A tryptophan in a surface loop marks one end of the site considered here, which extends across a β-sheet of pyridoxamine 5'-phosphate oxidase from Streptomycetaceae. The binder is a 63-residue miniprotein. Every structure and outcome below reflects a computational prediction, and none is a laboratory measurement.

Target sequence: MTTPPTAARRMVDISGEEALYLLEGASQGRLMYEQRELTAVRPASHVLEYGRLILRTPVPAGALSGRIAVTYHADQINPATGTGWAVTASGPAEVIAAGDEAAHYRRTLPGWSHGPHDTLLRIQPQTINGYRFARATDLTGTTPGTHGPAPR

Starting binder: MITINQDLGNGKSIRLEVEISINDDGEILIKIKPSGKVSKRKALMYVFINLSEVFKEFESFFS

A model of the two together, with the target as the first chain:
Amino acid sequence: MTTPPTAARRMVDISGEEALYLLEGASQGRLMYEQRELTAVRPASHVLEYGRLILRTPVPAGALSGRIAVTYHADQINPATGTGWAVTASGPAEVIAAGDEAAHYRRTLPGWSHGPHDTLLRIQPQTINGYRFARATDLTGTTPGTHGPAPR
Amino acid sequence: MITINQDLGNGKSIRLEVEISINDDGEILIKIKPSGKVSKRKALMYVFINLSEVFKEFESFFS
Repeated sequence: MTTPPTAARRMVDISGEEALYLLEGASQGRLMYEQRELTAVRPASHVLEYGRLILRTPVPAGALSGRIAVTYHADQINPATGTGWAVTASGPAEVIAAGDEAAHYRRTLPGWSHGPHDTLLRIQPQTINGYRFARATDLTGTTPGTHGPAPR
Repeated sequence: MITINQDLGNGKSIRLEVEISINDDGEILIKIKPSGKVSKRKALMYVFINLSEVFKEFESFFS
């Protein structure tokens, strides 16, 4: 099915430092990894510690076995205005195995209620991209409603 | 099939043809066919921001 075009948004590139800062202020996102020609996506909760992302996610641990890189995405988009930010971070990931570290994160990170899997991951971000968004109406002038003819 | 038109600024845009499915394990699977050159990372970002309410609803089901 074809959806109507989404309203235009002005995108502003942000630095990797600002992207990490935004990630640090957020607590949830989406973990992504490739399966052949498809991208698999699952939710995750996160914290940033010592420059690394710690995720808690309902992804089966076996799905990540042998993979050396995954991508994590977080955003905050105001649905009324379309403004906000989005960040992706990619890098090598490892499963945090049972032990004191895992017990700590299982106590402190929110878990997920669906599915039998509850995996802890550590991602070392190697590539970080991000944007801030402004609505198209910010591009066309100072009037909140749209004017068809030339504005005053 | 979902079609996304992402404005890139300066009169440029990119069209993304997106297929979303859910497998038997409840995993969301995404296939993206962009109209031009774009990294997979950026293409996925455009999908998420343009369908943000759809993905929020999926995520609320898991939480």

In the starting model, the binder's third strand pairs with the target backbone at Thr39 and Val41. Its helix lies across the sheet and ends beside that tryptophan, Trp112. Each step introduces one or more mutations into the current lead, the best binder so far.

## Step 1: N50H

Taken on its own, N50H appears neutral for predicted binding. Asn50, on the binder's helix, only grazes target Arg9, and histidine finds no lasting partner, so the position seems to contribute little. The starting design remains the lead.

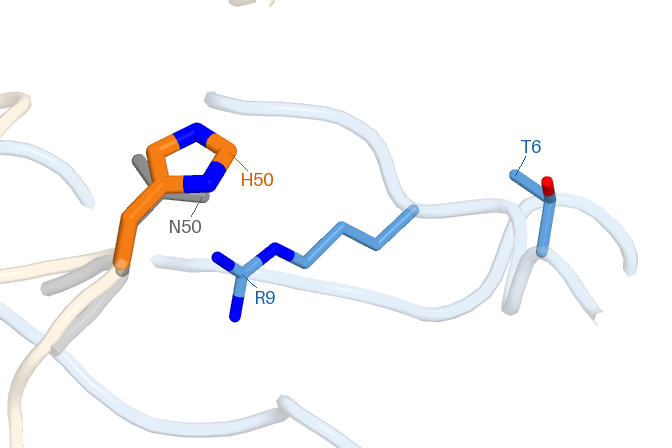
N50H near target Thr6 and Arg9, with the old side chain in gray, the new one in orange and target residues in blue. Each close-up shows one of several predicted models, with close polar atoms joined by dashes; some don't hold up in repeat predictions, and the text doesn't count them.

## Step 2: F48M+F55Y+E59S

With F48M+F55Y+E59S, predicted binding holds steady, and the lead is unchanged. All three helix positions originally touch target Arg30. Met48 loses that contact but keeps target Met32, Val41 and His73, while Ser59 gives up a salt bridge. Tyr55 adds a hydrogen bond to the arginine, which may offset these losses.

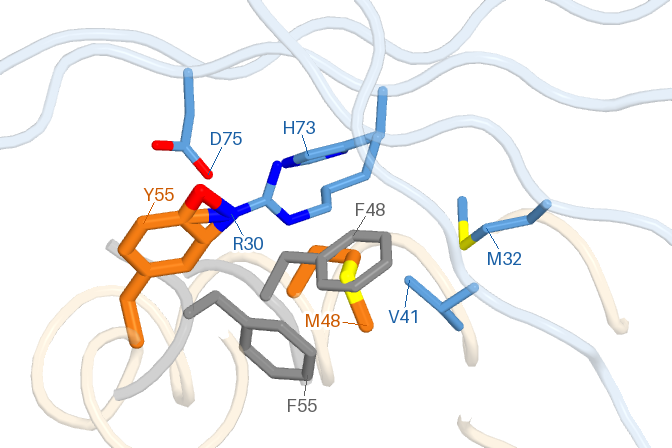
F48M and F55Y beside target Arg30, Met32, Val41 and His73.

## Step 3: I30Y+I49M+S63Y

There is reason to expect that I30Y+I49M+S63Y makes binding much weaker, and it is discarded. On the binder, Tyr30 preserves the strand pairing, Met49 trades target Ile77 for Met11 and Ala86, and Tyr63 exchanges a backbone hydrogen bond to target Ser113 for a bond to Gln28. These contacts do not explain so large a decline, although tyrosine may be too bulky for the paired strand.

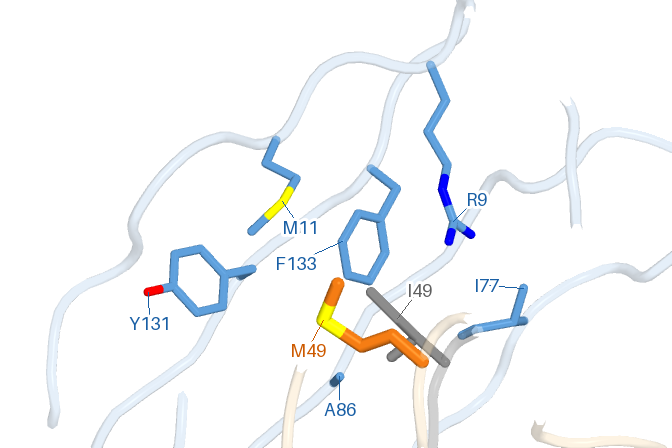
I49M among target Met11, Ile77, Ala86 and Phe133.

## Step 4: M45L+N50S+S63Q

Taken together, M45L+N50S+S63Q appears to favor binding in the model, and the variant becomes the current lead. In the helix, Leu45 keeps target Tyr131 and leaves Ala86 for Met11 and Phe133, hydrophobic neighbors well suited to leucine. The terminal Gln63 adds a hydrogen bond to target Gln28, while Ser50 stays peripheral. Binder Gln6 and Asp7 also engage target Arg9. No single mutation can be credited.

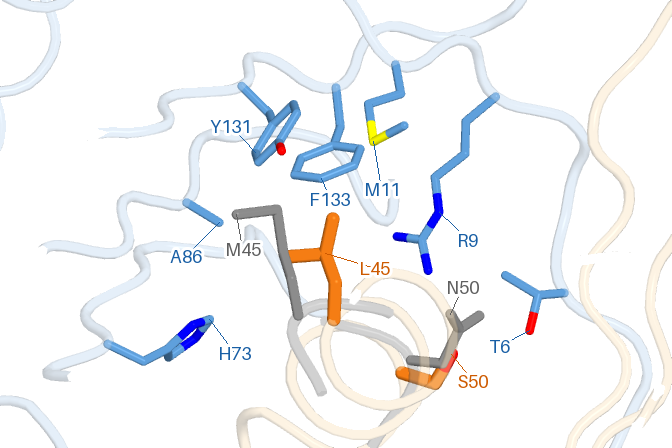
M45L and N50S with target Arg9, Met11, Ala86, Tyr131 and Phe133.

## Step 5: R41E

With R41E, predicted binding deteriorates, so the current lead stands. Arg41, early in the binder's helix, hydrogen-bonds to target Tyr131. Glutamate bonds to target Ser90 instead, and the binder's contacts with target Arg9 disappear. This region may prefer a long, positive side chain.

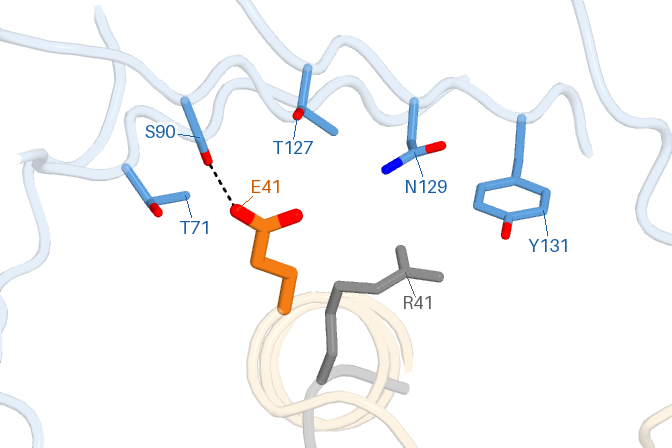
R41E near target Ser90, Asn129 and Tyr131.

## Step 6: G26P+Q63R

G26P+Q63R is expected to make binding stronger, and both mutations are carried forward. Pro26, in the loop before the binder's third strand, forms a backbone hydrogen bond with target Arg42, which glycine scarcely reached. Arg63 stays against target Trp112 and bonds through the backbone to His114, releasing Gln28 and Ser113.

The binder also shifts, gaining salt bridges from its Asp25 and Glu27 to target Arg42 and Arg36, respectively. Proline may stiffen the loop in a useful shape, though its effect is not isolated.

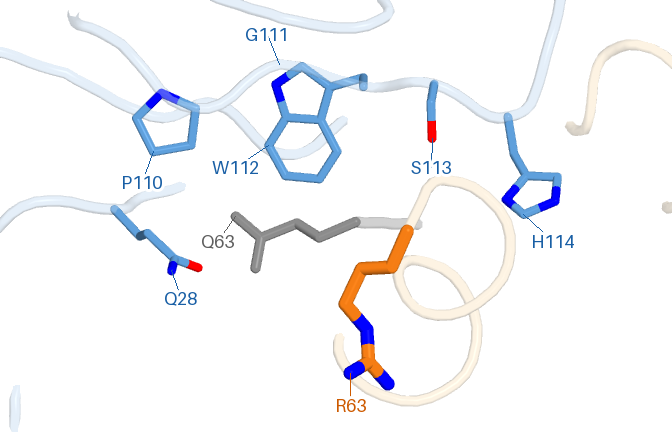
Q63R beside target Gln28, Trp112, Ser113 and His114.

## Step 7: L44I+S52Q+F62D

As a set, L44I+S52Q+F62D appears strongly unfavorable for predicted binding and is not kept. Binder Phe62 lies among target Arg42, Pro43, Pro58 and Trp112, whereas aspartate retains only the tryptophan, and the binder moves. Ile44 still meets target Met32, and Gln52 remains marginal. Replacing an aromatic ring with a small charged group in a largely nonpolar pocket is the likeliest cost.

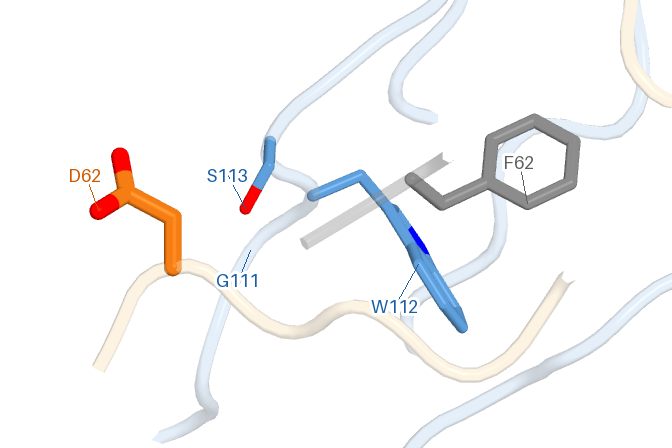
F62D near target Gly111, Trp112 and Ser113, with the old binder laid onto the new pose.

## Step 8: R41E+S52T

With R41E+S52T, computed binding falls below that of the current lead, which is retained. In this lead, Arg41 forms a salt bridge with target Asp13. Glutamate keeps the contacts with target Asn129 and Tyr131 but cannot pair with another acid. Binder position 52 only brushes target Arg30 before and after, so the charge reversal is the more plausible cause.

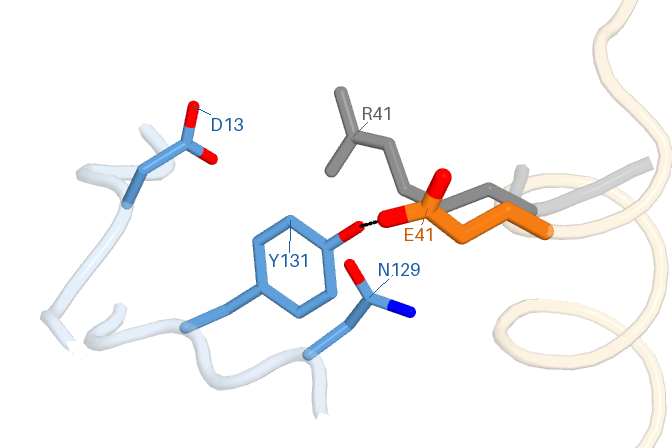
R41E with target Asp13, Asn129 and Tyr131.

## Step 9: I30Q+K42L+I49Y

There is reason to expect far weaker binding from I30Q+K42L+I49Y, which is rejected. In the lead, Ile30 pairs with target Thr39, Lys42 rests on target Met11, and Ile49 skims target His73, Asp75 and Ile77. The variant cannot be placed reliably on the target, so there are no new contacts from which to assign a cause.

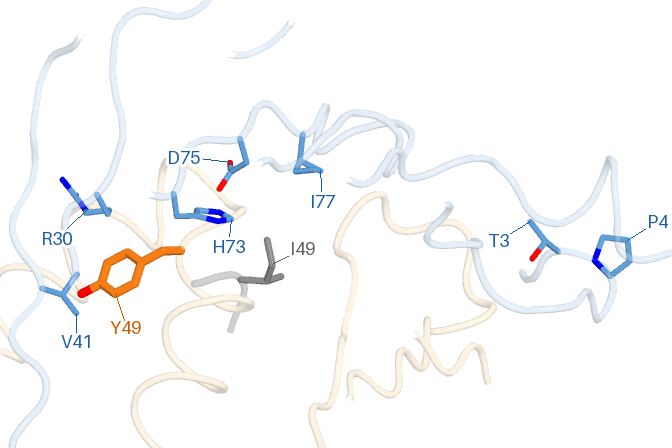
I49Y near target His73, Asp75 and Ile77.

## Step 10: K56R+R63Q

Taken as a pair, K56R+R63Q appears binding-neutral in the model, leaving the lead in place. Binder Arg56 brings a like charge close to target Arg30. Gln63 loses the backbone bond to target His114 but still lies against Trp112, suggesting that arginine is not essential at the terminus.

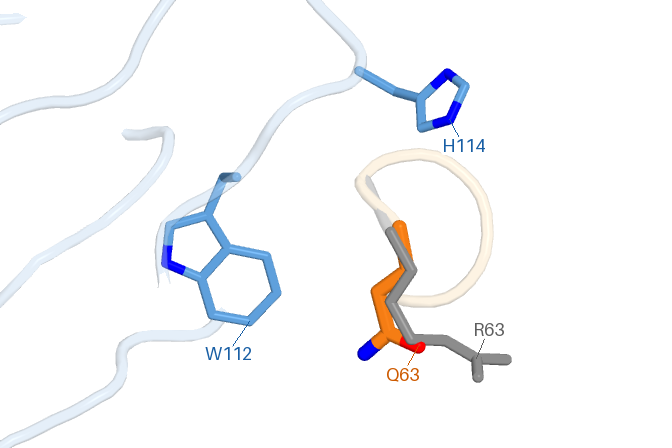
R63Q beside target Trp112 and His114.

## Step 11: E59D

With E59D, predicted binding worsens, and glutamate is retained. Either acid at this helix position forms a salt bridge with target Arg30 and touches Pro43, so the contacts offer no clear explanation. The shorter aspartate may reach its partner only with less favorable geometry.

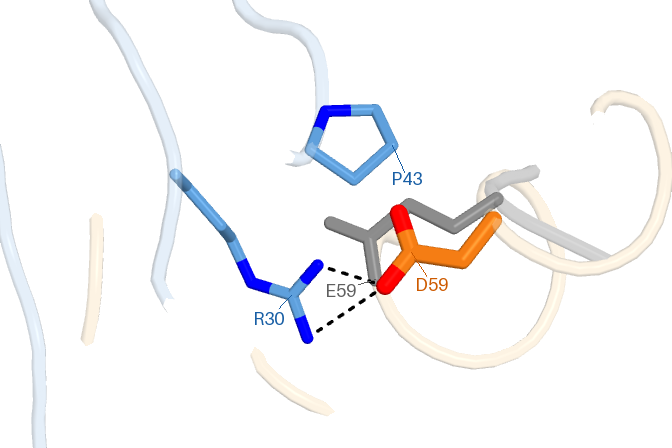
E59D with target Arg30 and Pro43.

## Step 12: D25E+I30M+L44I

D25E+I30M+L44I is expected to weaken binding and is set aside. Binder Asp25 forms a salt bridge with target Arg42, touches Pro116 and hydrogen-bonds to His117. The longer glutamate keeps only a glancing contact with the arginine, which may account for the decline. Met30 adds packing against target Thr39 and Val41 as binder Ile28 loses its contact with that valine. Ile44 stays on target Met32.

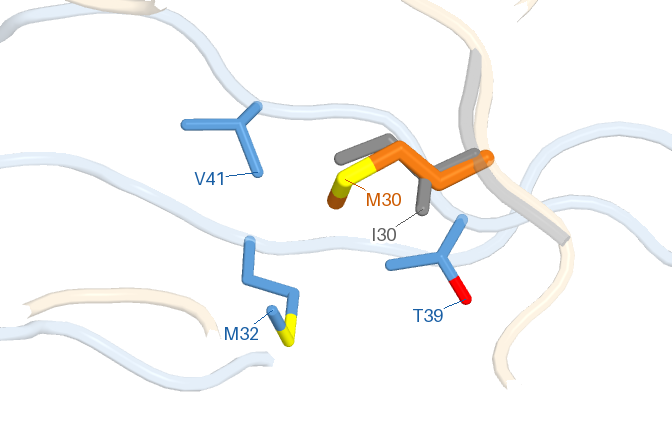
I30M beside target Met32, Thr39 and Val41.

## Step 13: L44I

Taken on its own, L44I appears to favor predicted binding, and it joins the current lead. Both isomers sit against target Met32, and the only added contact is between binder Leu29 and target Gln35. A subtly better fit is possible, but the contacts do not establish it. The result suggests that the losses in steps 7 and 12 arise from the accompanying mutations.

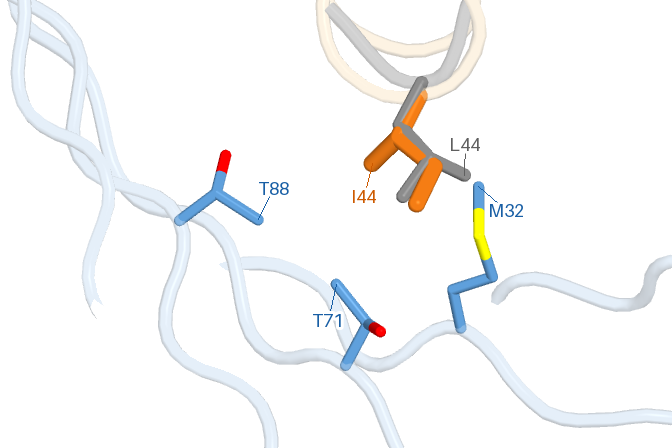
L44I near target Met32, Thr71 and Thr88.

## Step 14: L29W+I32M+E59A

With L29W+I32M+E59A, modelled binding deteriorates, and the lead stands. On the binder's strand, Leu29 spans target Gln35, Leu38 and Ala40, whereas the larger tryptophan reaches only Leu38. Methionine at binder position 32 keeps the contact with target Thr39. In the helix, Ala59 forfeits the salt bridge to target Arg30. Lost packing and lost charge pairing could both contribute, though step 2 tolerates losing that bridge in another setting.

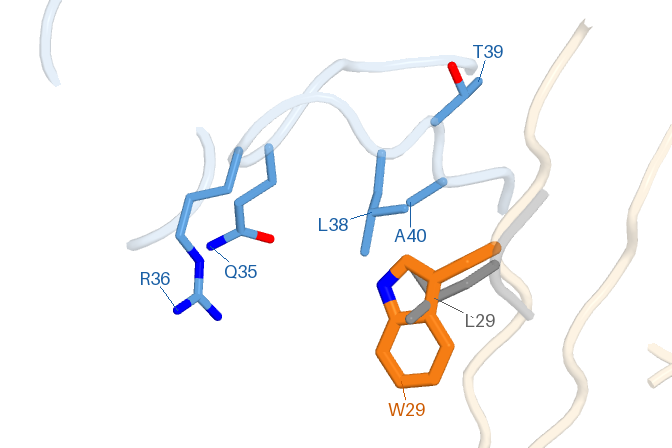
L29W with target Gln35, Leu38 and Ala40.

## Step 15: R41E+V47I

There is reason to expect that R41E+V47I makes binding weaker, and neither mutation is kept. Binder Ile47 touches target Met32 just as valine does. Glu41 loses target Asp13 and Tyr131, retaining only Asn129. All three variants with this charge reversal fare worse, supporting a preference for arginine over glutamate.

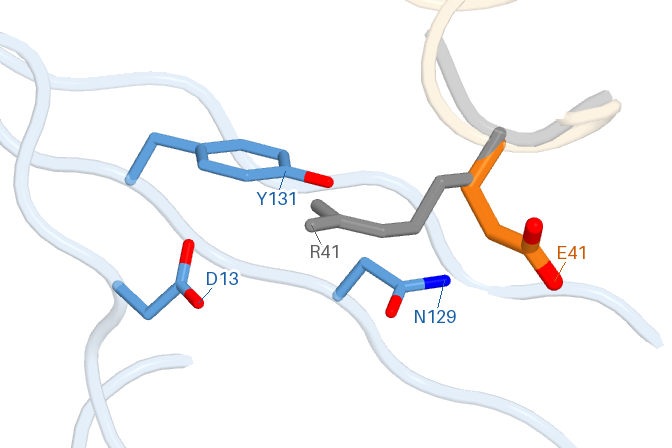
R41E beside target Asp13, Asn129 and Tyr131.

## Step 16: I28L

By itself, I28L appears neutral for computed binding, so isoleucine stays. Ile28, on the binder's strand, rests against target Val41, while leucine only skims Thr39, Ala40 and Val41. Close packing here seems dispensable.

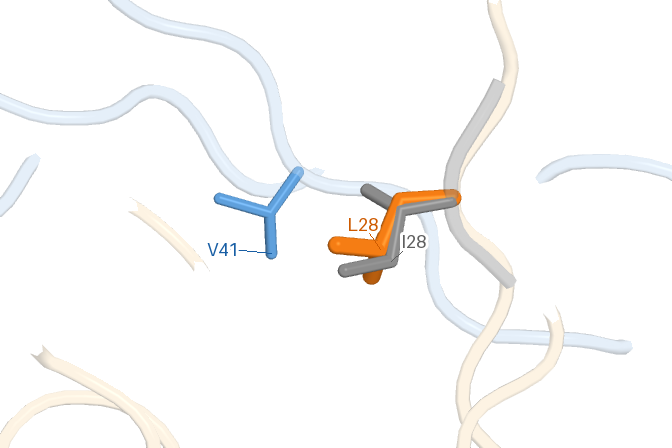
I28L next to target Val41.

## Step 17: F48L+I49K

With F48L+I49K, predicted binding drops sharply, and the pair is discarded. Binder Phe48 covers target Arg30, Met32, Val41 and His73, but leucine reaches only Met32 and His73. Lys49 brings a charged side chain against target Phe133, and contacts around the binder's loop rearrange. Reduced coverage and a charge beside a nonpolar surface may both be costly.

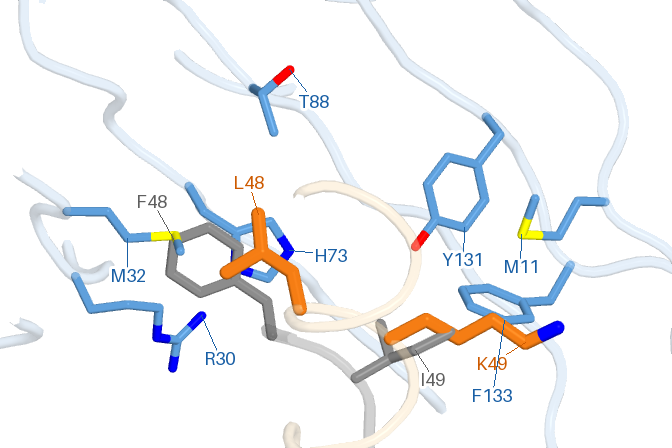
F48L and I49K among target Arg30, Met32, His73 and Phe133.

## Step 18: F48N+K56I

F48N+K56I is expected to make binding much weaker, and the lead is retained. No dependable bound arrangement emerges, so any explanation rests on the earlier contacts. Binder Lys56 hardly meets target Arg30, whereas Phe48 is central. A small, polar asparagine probably cannot replace its ring against target Met32 and Val41.

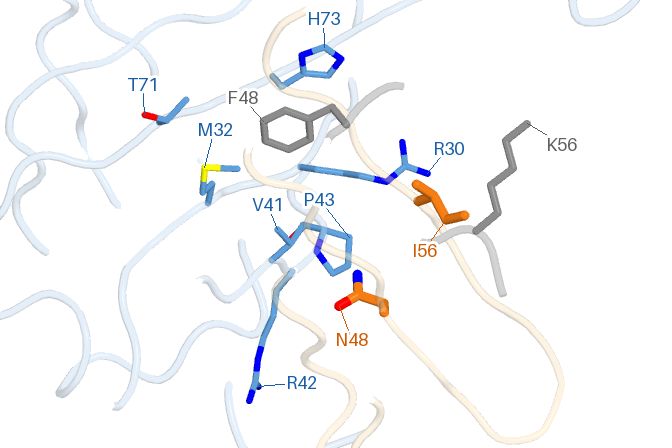
F48N and K56I near target Arg30, Met32, Val41 and His73, with the variant laid onto the earlier design's pose.

## The resulting design

The best design is the lead from step 13, which differs from the start by G26P+L44I+M45L+N50S+S63R and is predicted to bind far better.

Final binder: MITINQDLGNGKSIRLEVEISINDDPEILIKIKPSGKVSKRKAILYVFISLSEVFKEFESFFR

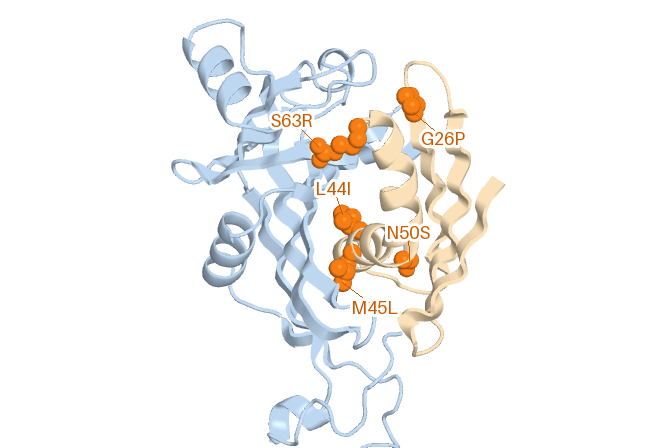
The whole final complex, with the target in pale blue, the binder in pale orange and side chains that differ from the start as orange spheres.

The predictions favor a binder that pairs a strand with the target's sheet and covers the adjoining face with a hydrophobic helix. On the strand, Ile30 bonds to the backbone of target Thr39, and aliphatic side chains of moderate size suit positions 29 and 30. On the helix, the favored residues are Ile44 against target Met32, Leu45 against target Met11 and Tyr131, Phe48 over the central patch, and Phe62 beside target Trp112. Methionine is tolerated at position 48 in one combination.

Around this core, the models favor complementary charges: binder Arg41 with target Asp13, binder Glu59 with target Arg30, and binder Asp25, next to Pro26, with target Arg42. Binder positions 28, 50 and 63 appear more permissive. Single mutations argue against glutamate at 41 and aspartate at 59. Combined mutations argue, less directly, against lengthening Asp25, replacing Ile30 or Ile49, and putting small polar side chains at 48 or 62.